# Substitutions in a minibinder against a PE family protein

The target was a PE family protein from Actinomycetes: MAEPSAAFPRIPQELALQVKAQIESLMEHATVAANQGLAAVEEVVMSGAHSGAAAVVSQQKAVEINTDLMKVINGCTNLAHKLGVSVAQFAQHDADATSQLQSISPL

The starting minibinder was: SPDDPYTVSIDLDGILVPVPVSSLESNRLGFELLKKLARIIINLFPAVRRITVRIRDEDGRILEEAVFIQN

Co-folded model of the target and the binder:
């Protein structure tokens, strides 16, 4: 939808895609770290290094934290999507000015 | 779980993304992750004016808050 505005700020599509990619890369690293942490706890439990009751509590806590981190990661990904949609709407409404802005903007 | 008692959230210029979590440890880890995200957004997105990252306990009370303001 076109929005008439003489003072509307321009954000280059390439910059917005870079921000989205940085957020997604951070979320991928967070996912790997969370899964490595869970795998390390499961490995210790399976080896018998912990007592039975302590091993069960440790594994339950690790699973709980991993599950919650996945929820946070999904929330961040949702935010990145909303940002990408908003920037695409700007680029759609003002393609000529966006092209001019890209020629003078850093990055 | 839909019954998770704690919340970590990010509010970007009124766009609120709340994330229910099951433990205070997850609240703190999510808080640090969302603060990193907020710094990235503020540095690269000049049109974003204000980002607020919060964690809340099971009664909805704010345990900690960080506010990021665009220059």

All structures and outcomes were computed, not measured by experiment.

## The hydrophobic face of helix 1

The first mutant, L to W at position 37 with L to F at position 44, scored below the starting design. Both leucines lay on binder helix 1, L37 against target I23 and C76, and L44 against target V19 and Q22. The mutant could not be placed reliably on the target, perhaps because one or both rings were too bulky.

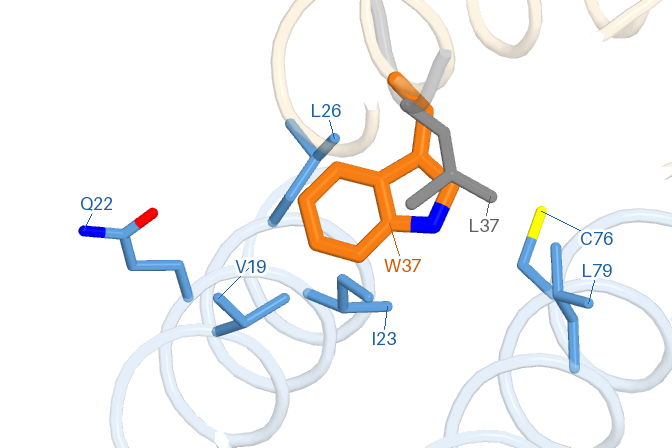
L to W at position 37 laid onto the earlier pose, with the old side chain gray, the new one orange and target residues, including I23 and C76, blue. In every panel, a dashed line is a polar contact in that particular model; the text goes by what most predictions agree on, which may be fewer bonds.

Pairing L to I at position 33 with L to F at position 34 was predicted to improve binding, and this mutant became the working design. Position 33 traded target L26, M27 and A30 for V72, while F34 kept the leucine's contacts with V72 and C76. Binder F45 lost target V87. Closer packing around V72 may explain the gain, though neither substitution was tested alone.

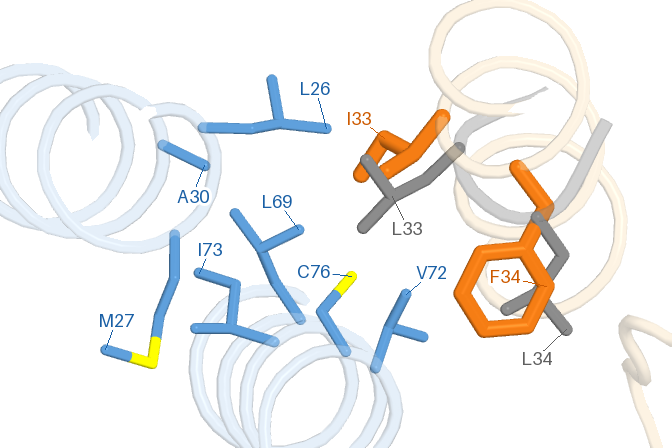
L to I at position 33 and L to F at position 34, with target L26, A30, V72 and C76.

## Strand 2 and the turn into helix 1

A large predicted loss followed V to Y at position 21 with L to F at position 44. V21, on binder strand 2, had rested against target D68, and L44 against target Q22. No dependable complex emerged, and the two effects could not be separated.

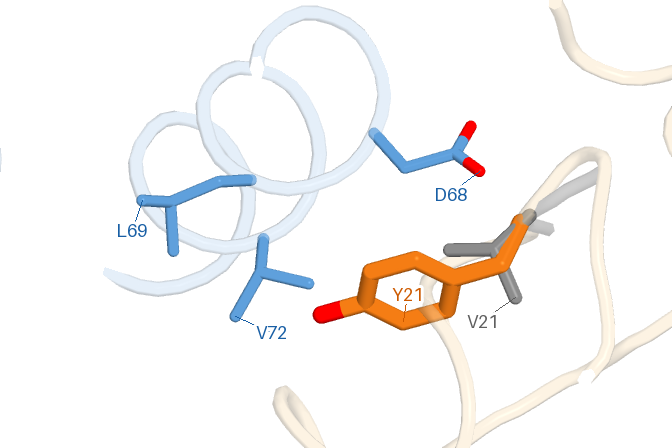
V to Y at position 21 on the earlier pose, with target D68, L69 and V72.

On its own, V to R at position 21 scored far below the working design. Arginine might in principle pair with target D68, but the binding mode became uncertain, suggesting that the valine's site did not suit a long, charged side chain.

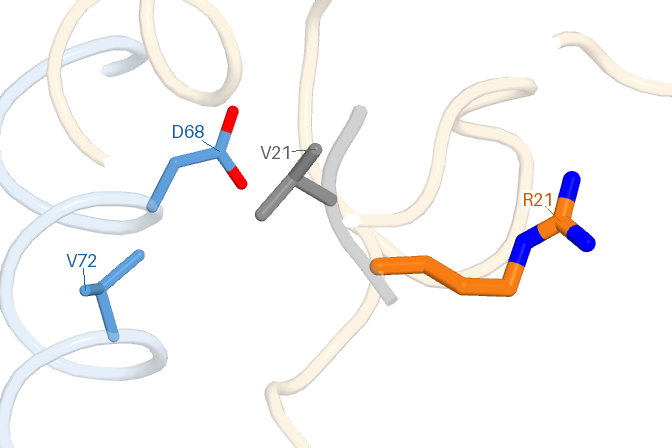
V to R at position 21 on the earlier pose, with target D68 and V72.

Combining E to W at position 25 with F to M at position 34 was expected to reduce affinity sharply. Binder E25 had grazed target K61, and F34 had covered target V72 and C76. Losing either the charge or the ring could have mattered, but the modelled complex was too uncertain to tell.

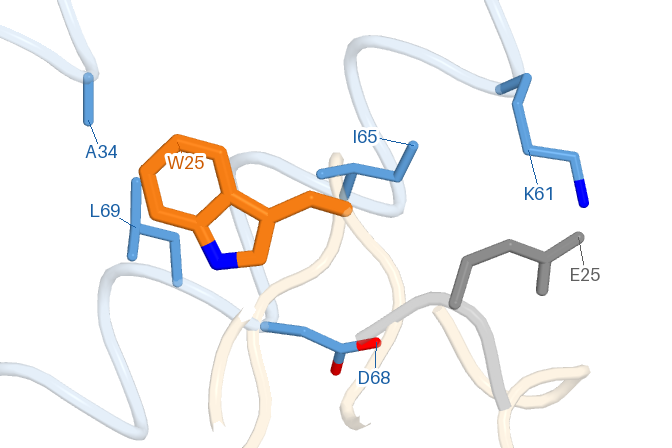
E to W at position 25 on the earlier pose, with target K61 and I65.

S to K at position 26 was predicted to impair binding. The serine, early in helix 1, had nestled against target D68 and hydrogen-bonded to it. Lysine gave no trustworthy placement, so an opposite charge apparently could not replace that short-range contact.

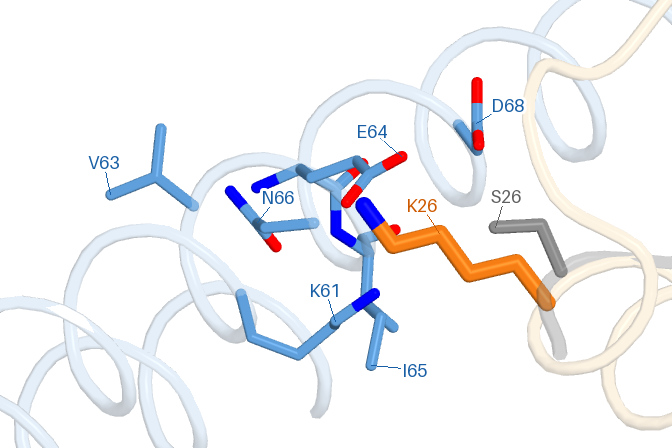
S to K at position 26 on the earlier pose, with target E64, I65 and D68.

The mutant with V to L at position 21 and F to W at position 34 scored far below the working design. Both substitutions enlarged side chains already touching the target, V21 at D68 and F34 at V72 and C76. Crowding was plausible, but no reliable structure showed it.

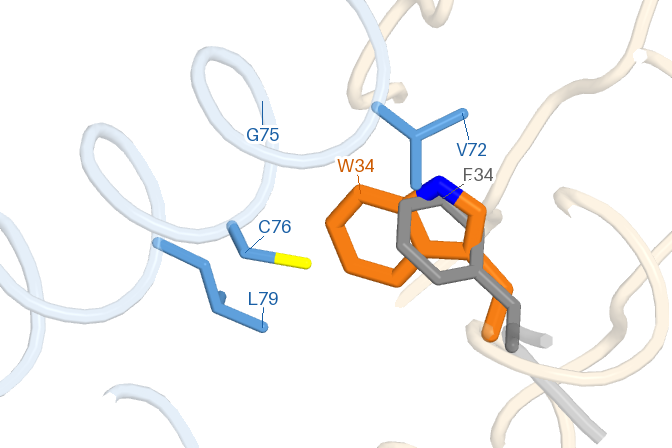
F to W at position 34, with target V72, G75, C76 and L79.

Changing S to N at position 22 brought a predicted loss. This loop serine had hydrogen-bonded to target D68 through both backbone and side chain. Asparagine can also donate hydrogen bonds, but the binder's placement became doubtful, possibly because the longer side chain did not match that geometry.

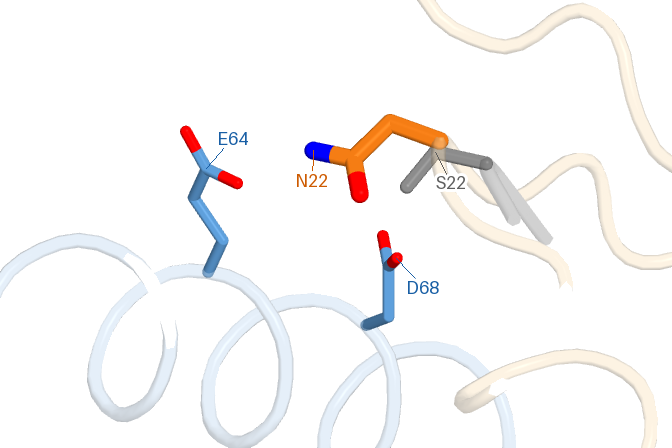
S to N at position 22, with target E64 and D68.

Together, S to Y at position 23 and V to Y at position 48 were predicted to impair binding severely. Both sites lay in binder loops, where S23 only brushed target D68 and V48 had no consistent partner. These sparse contacts did not explain the loss, and the mutant's own could not be assigned.

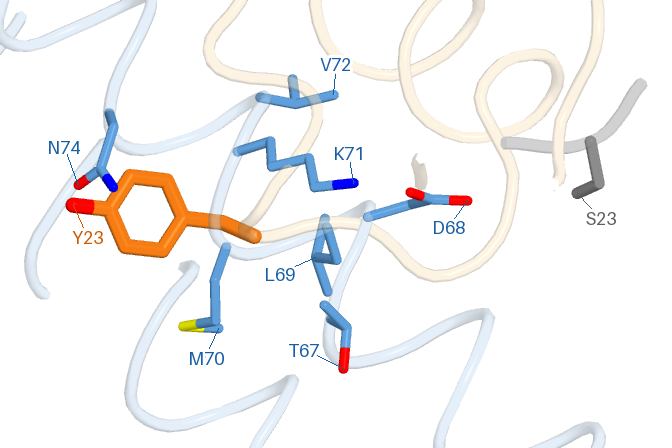
S to Y at position 23 on the earlier pose, with target D68 and K71.

V to A at position 21 was expected to reduce affinity greatly. Alanine removed the methyl groups of the side chain lying against target D68 and left no well-defined complex. Since the mutants with larger residues here also lost ground, the site seemed to favor valine's size and shape.

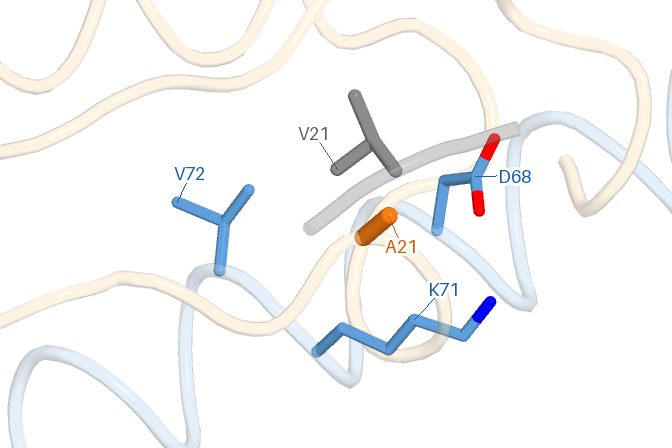
V to A at position 21 on the earlier pose, with target D68, K71 and V72.

## Along helix 1 and into the following loop

N to A at position 27 gave a large predicted gain and was carried into the working design. Neither residue touched the target steadily, yet contacts appeared elsewhere: binder V17 with target K82, binder I33 with target A30, and binder F34 with target G75. Alanine favors helices more than asparagine does, so it may have helped indirectly by settling helix 1.

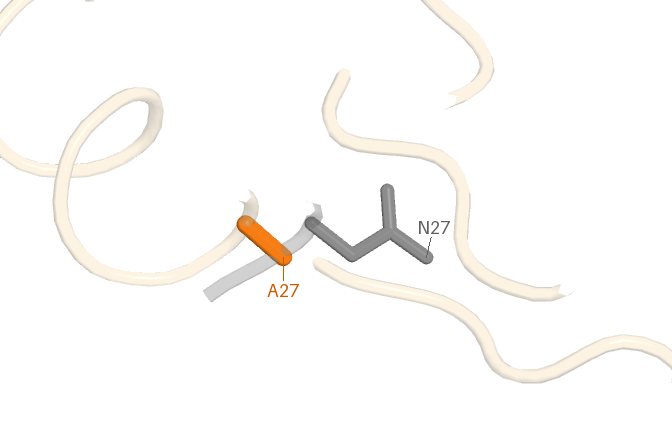
N to A at position 27, with no target residue near enough to draw.

The mutant carrying I to L at position 40 scored far below the new working design. Isoleucine had reached target Q22, I23 and L26, whereas leucine kept only Q22. Binder L29, I33 and F34 also lost target L69, A30 and G75, respectively. Moving the side chain's branch point may have altered how the whole helix sat.

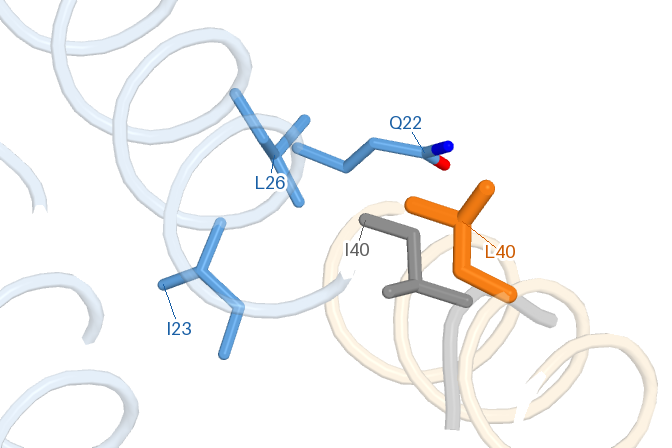
I to L at position 40, with target Q22, I23 and L26.

With G to Y at position 30, predicted affinity fell steeply. The glycine had lain just within reach of target L69 and V72. The tyrosine mutant could not be positioned with confidence, probably because there was little room between the helices for a ring.

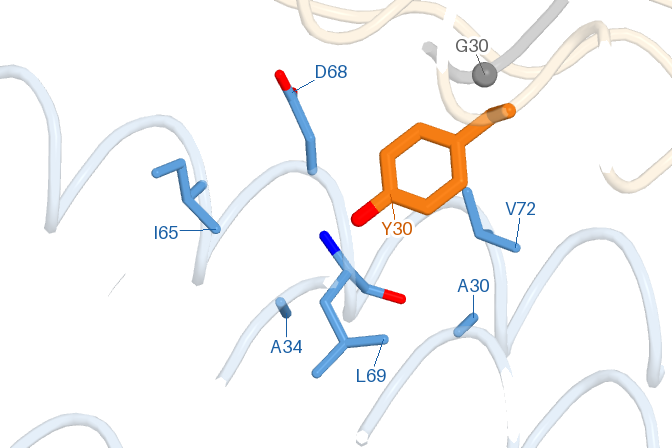
G to Y at position 30, with target A30, L69 and V72.

F to L at position 45 scored above the working design and was kept. In the loop after helix 1, phenylalanine had touched target I11, V19 and L83. Leucine retained I11 and V19 and exchanged L83 for L15, suggesting that a smaller aliphatic side chain fitted this hydrophobic patch better.

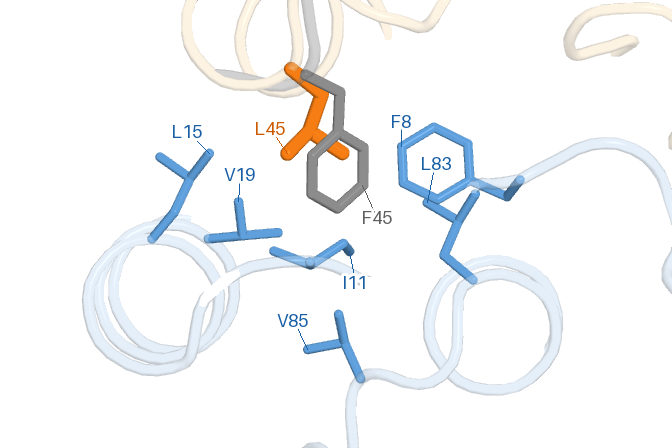
F to L at position 45, with target I11, L15, V19 and L83.

Predicted binding was essentially unchanged by K to E at position 36, so the working design kept lysine. Both residues leaned on target L26, presumably through their aliphatic portions, which would make the terminal charge unimportant.

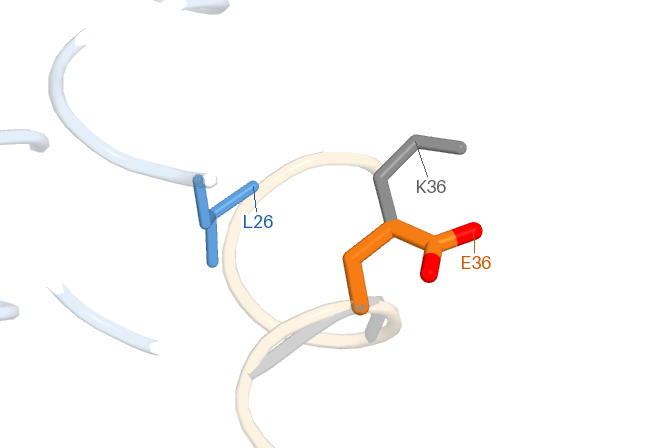
K to E at position 36, with target L26.

## Around the two ends of helix 1

S to P at position 22 with A to S at position 47 produced a large predicted loss. Proline still touched target D68 but lacked the backbone NH and hydroxyl that had bonded to it. Position 47 gave up a faint contact with target F8, which binder I15 now touched, and binder D4 no longer lay near the like-charged D68. The missing hydrogen bonds were the likeliest cause, although proline was not tested alone.

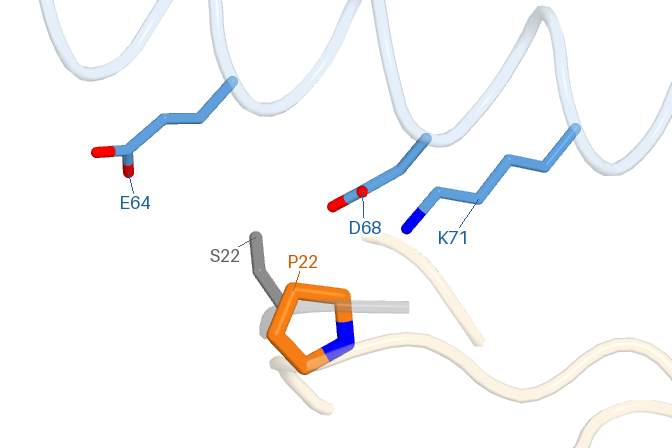
S to P at position 22, with target E64, D68 and K71.

L to K at position 44 was predicted to impair binding strongly. Leucine had spanned target Q18, V19 and Q22, but lysine held only V19. Binder I33, F34 and I40 also lost target A30, G75 and I23, respectively, as though a charge at this end loosened packing along the helix.

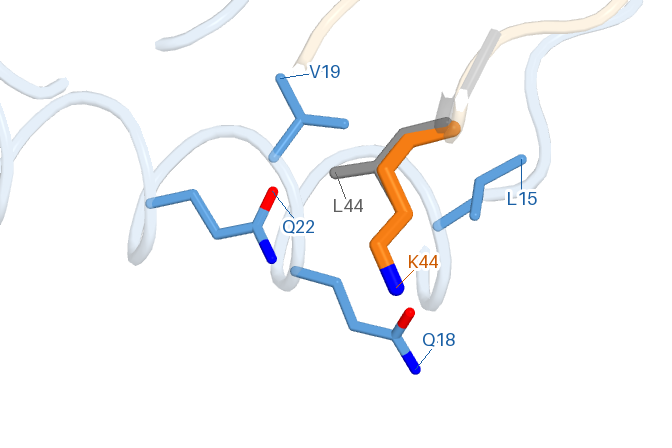
L to K at position 44, with target Q18, V19 and Q22.

The mutant joining S to N at position 26 and I to R at position 33 scored far below the working design. It replaced a serine bonded to target D68 and put a charge where isoleucine had met target A30 and V72. Either could have been costly, and the resulting complex was too uncertain to interpret.

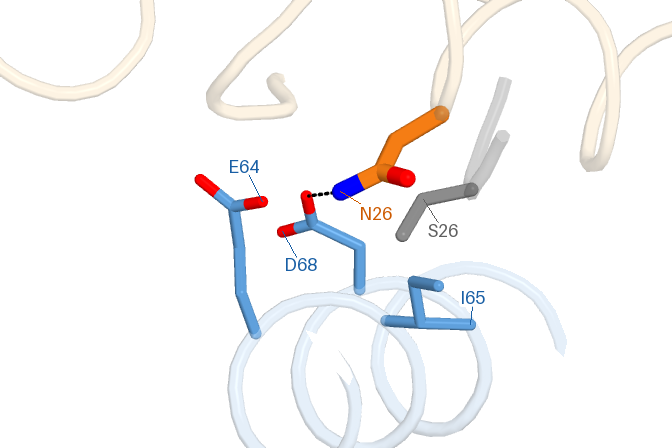
S to N at position 26, with target E64, I65 and D68.

S to I at position 26 was expected to reduce affinity. Isoleucine touched target I65 and L69 as well as D68, but lost serine's hydrogen bond to D68. The added packing apparently did not compensate.

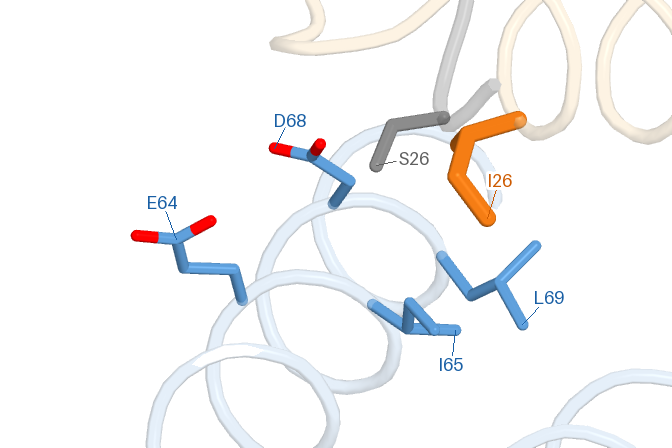
S to I at position 26, with target I65, D68 and L69.

## The interface as a whole

The best design scored far above the start and had a confidently predicted interface. It carried N to A at position 27, L to I at position 33, L to F at position 34 and F to L at position 45.

Its sequence was: SPDDPYTVSIDLDGILVPVPVSSLESARLGFEIFKKLARIIINLLPAVRRITVRIRDEDGRILEEAVFIQN

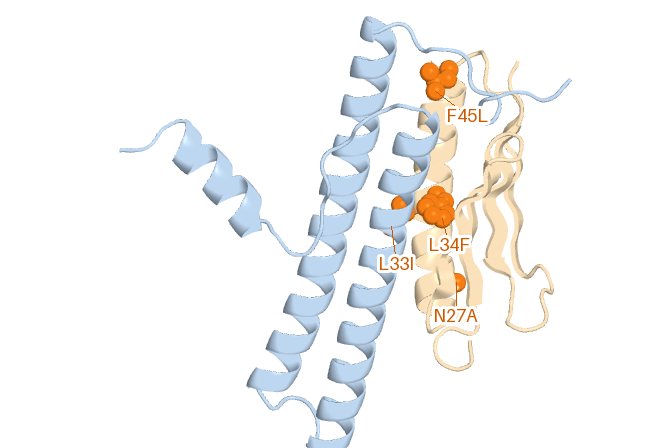
The final complex, with the target pale blue, the binder pale orange and side chains differing from the start as orange spheres.

The predictions favored a closely fitted hydrophobic face. Binder L29, I33, F34, L37, I40, I41, L44 and L45 covered a target surface that included V19, I23, L26, L69, V72, C76 and L83. Shape mattered, with isoleucine preferred over leucine at 40 and leucine over phenylalanine at 45. Binder I10, L12, I15, V17 and V19 added aliphatic packing from target K71 to L83, but were never varied.

At target D68, the predictions favored hydrogen-bonding serines at binder positions 22 and 26, with valine at 21. Binder D4 and E25 formed salt bridges to target K71 and K61, though their contributions were not isolated. Alanine was preferred at binder position 27 despite making no steady contact, and position 36 accepted either charge. The predictions argued against resizing V21, replacing either serine, putting a bulky residue at 30 or placing a positive charge at 44.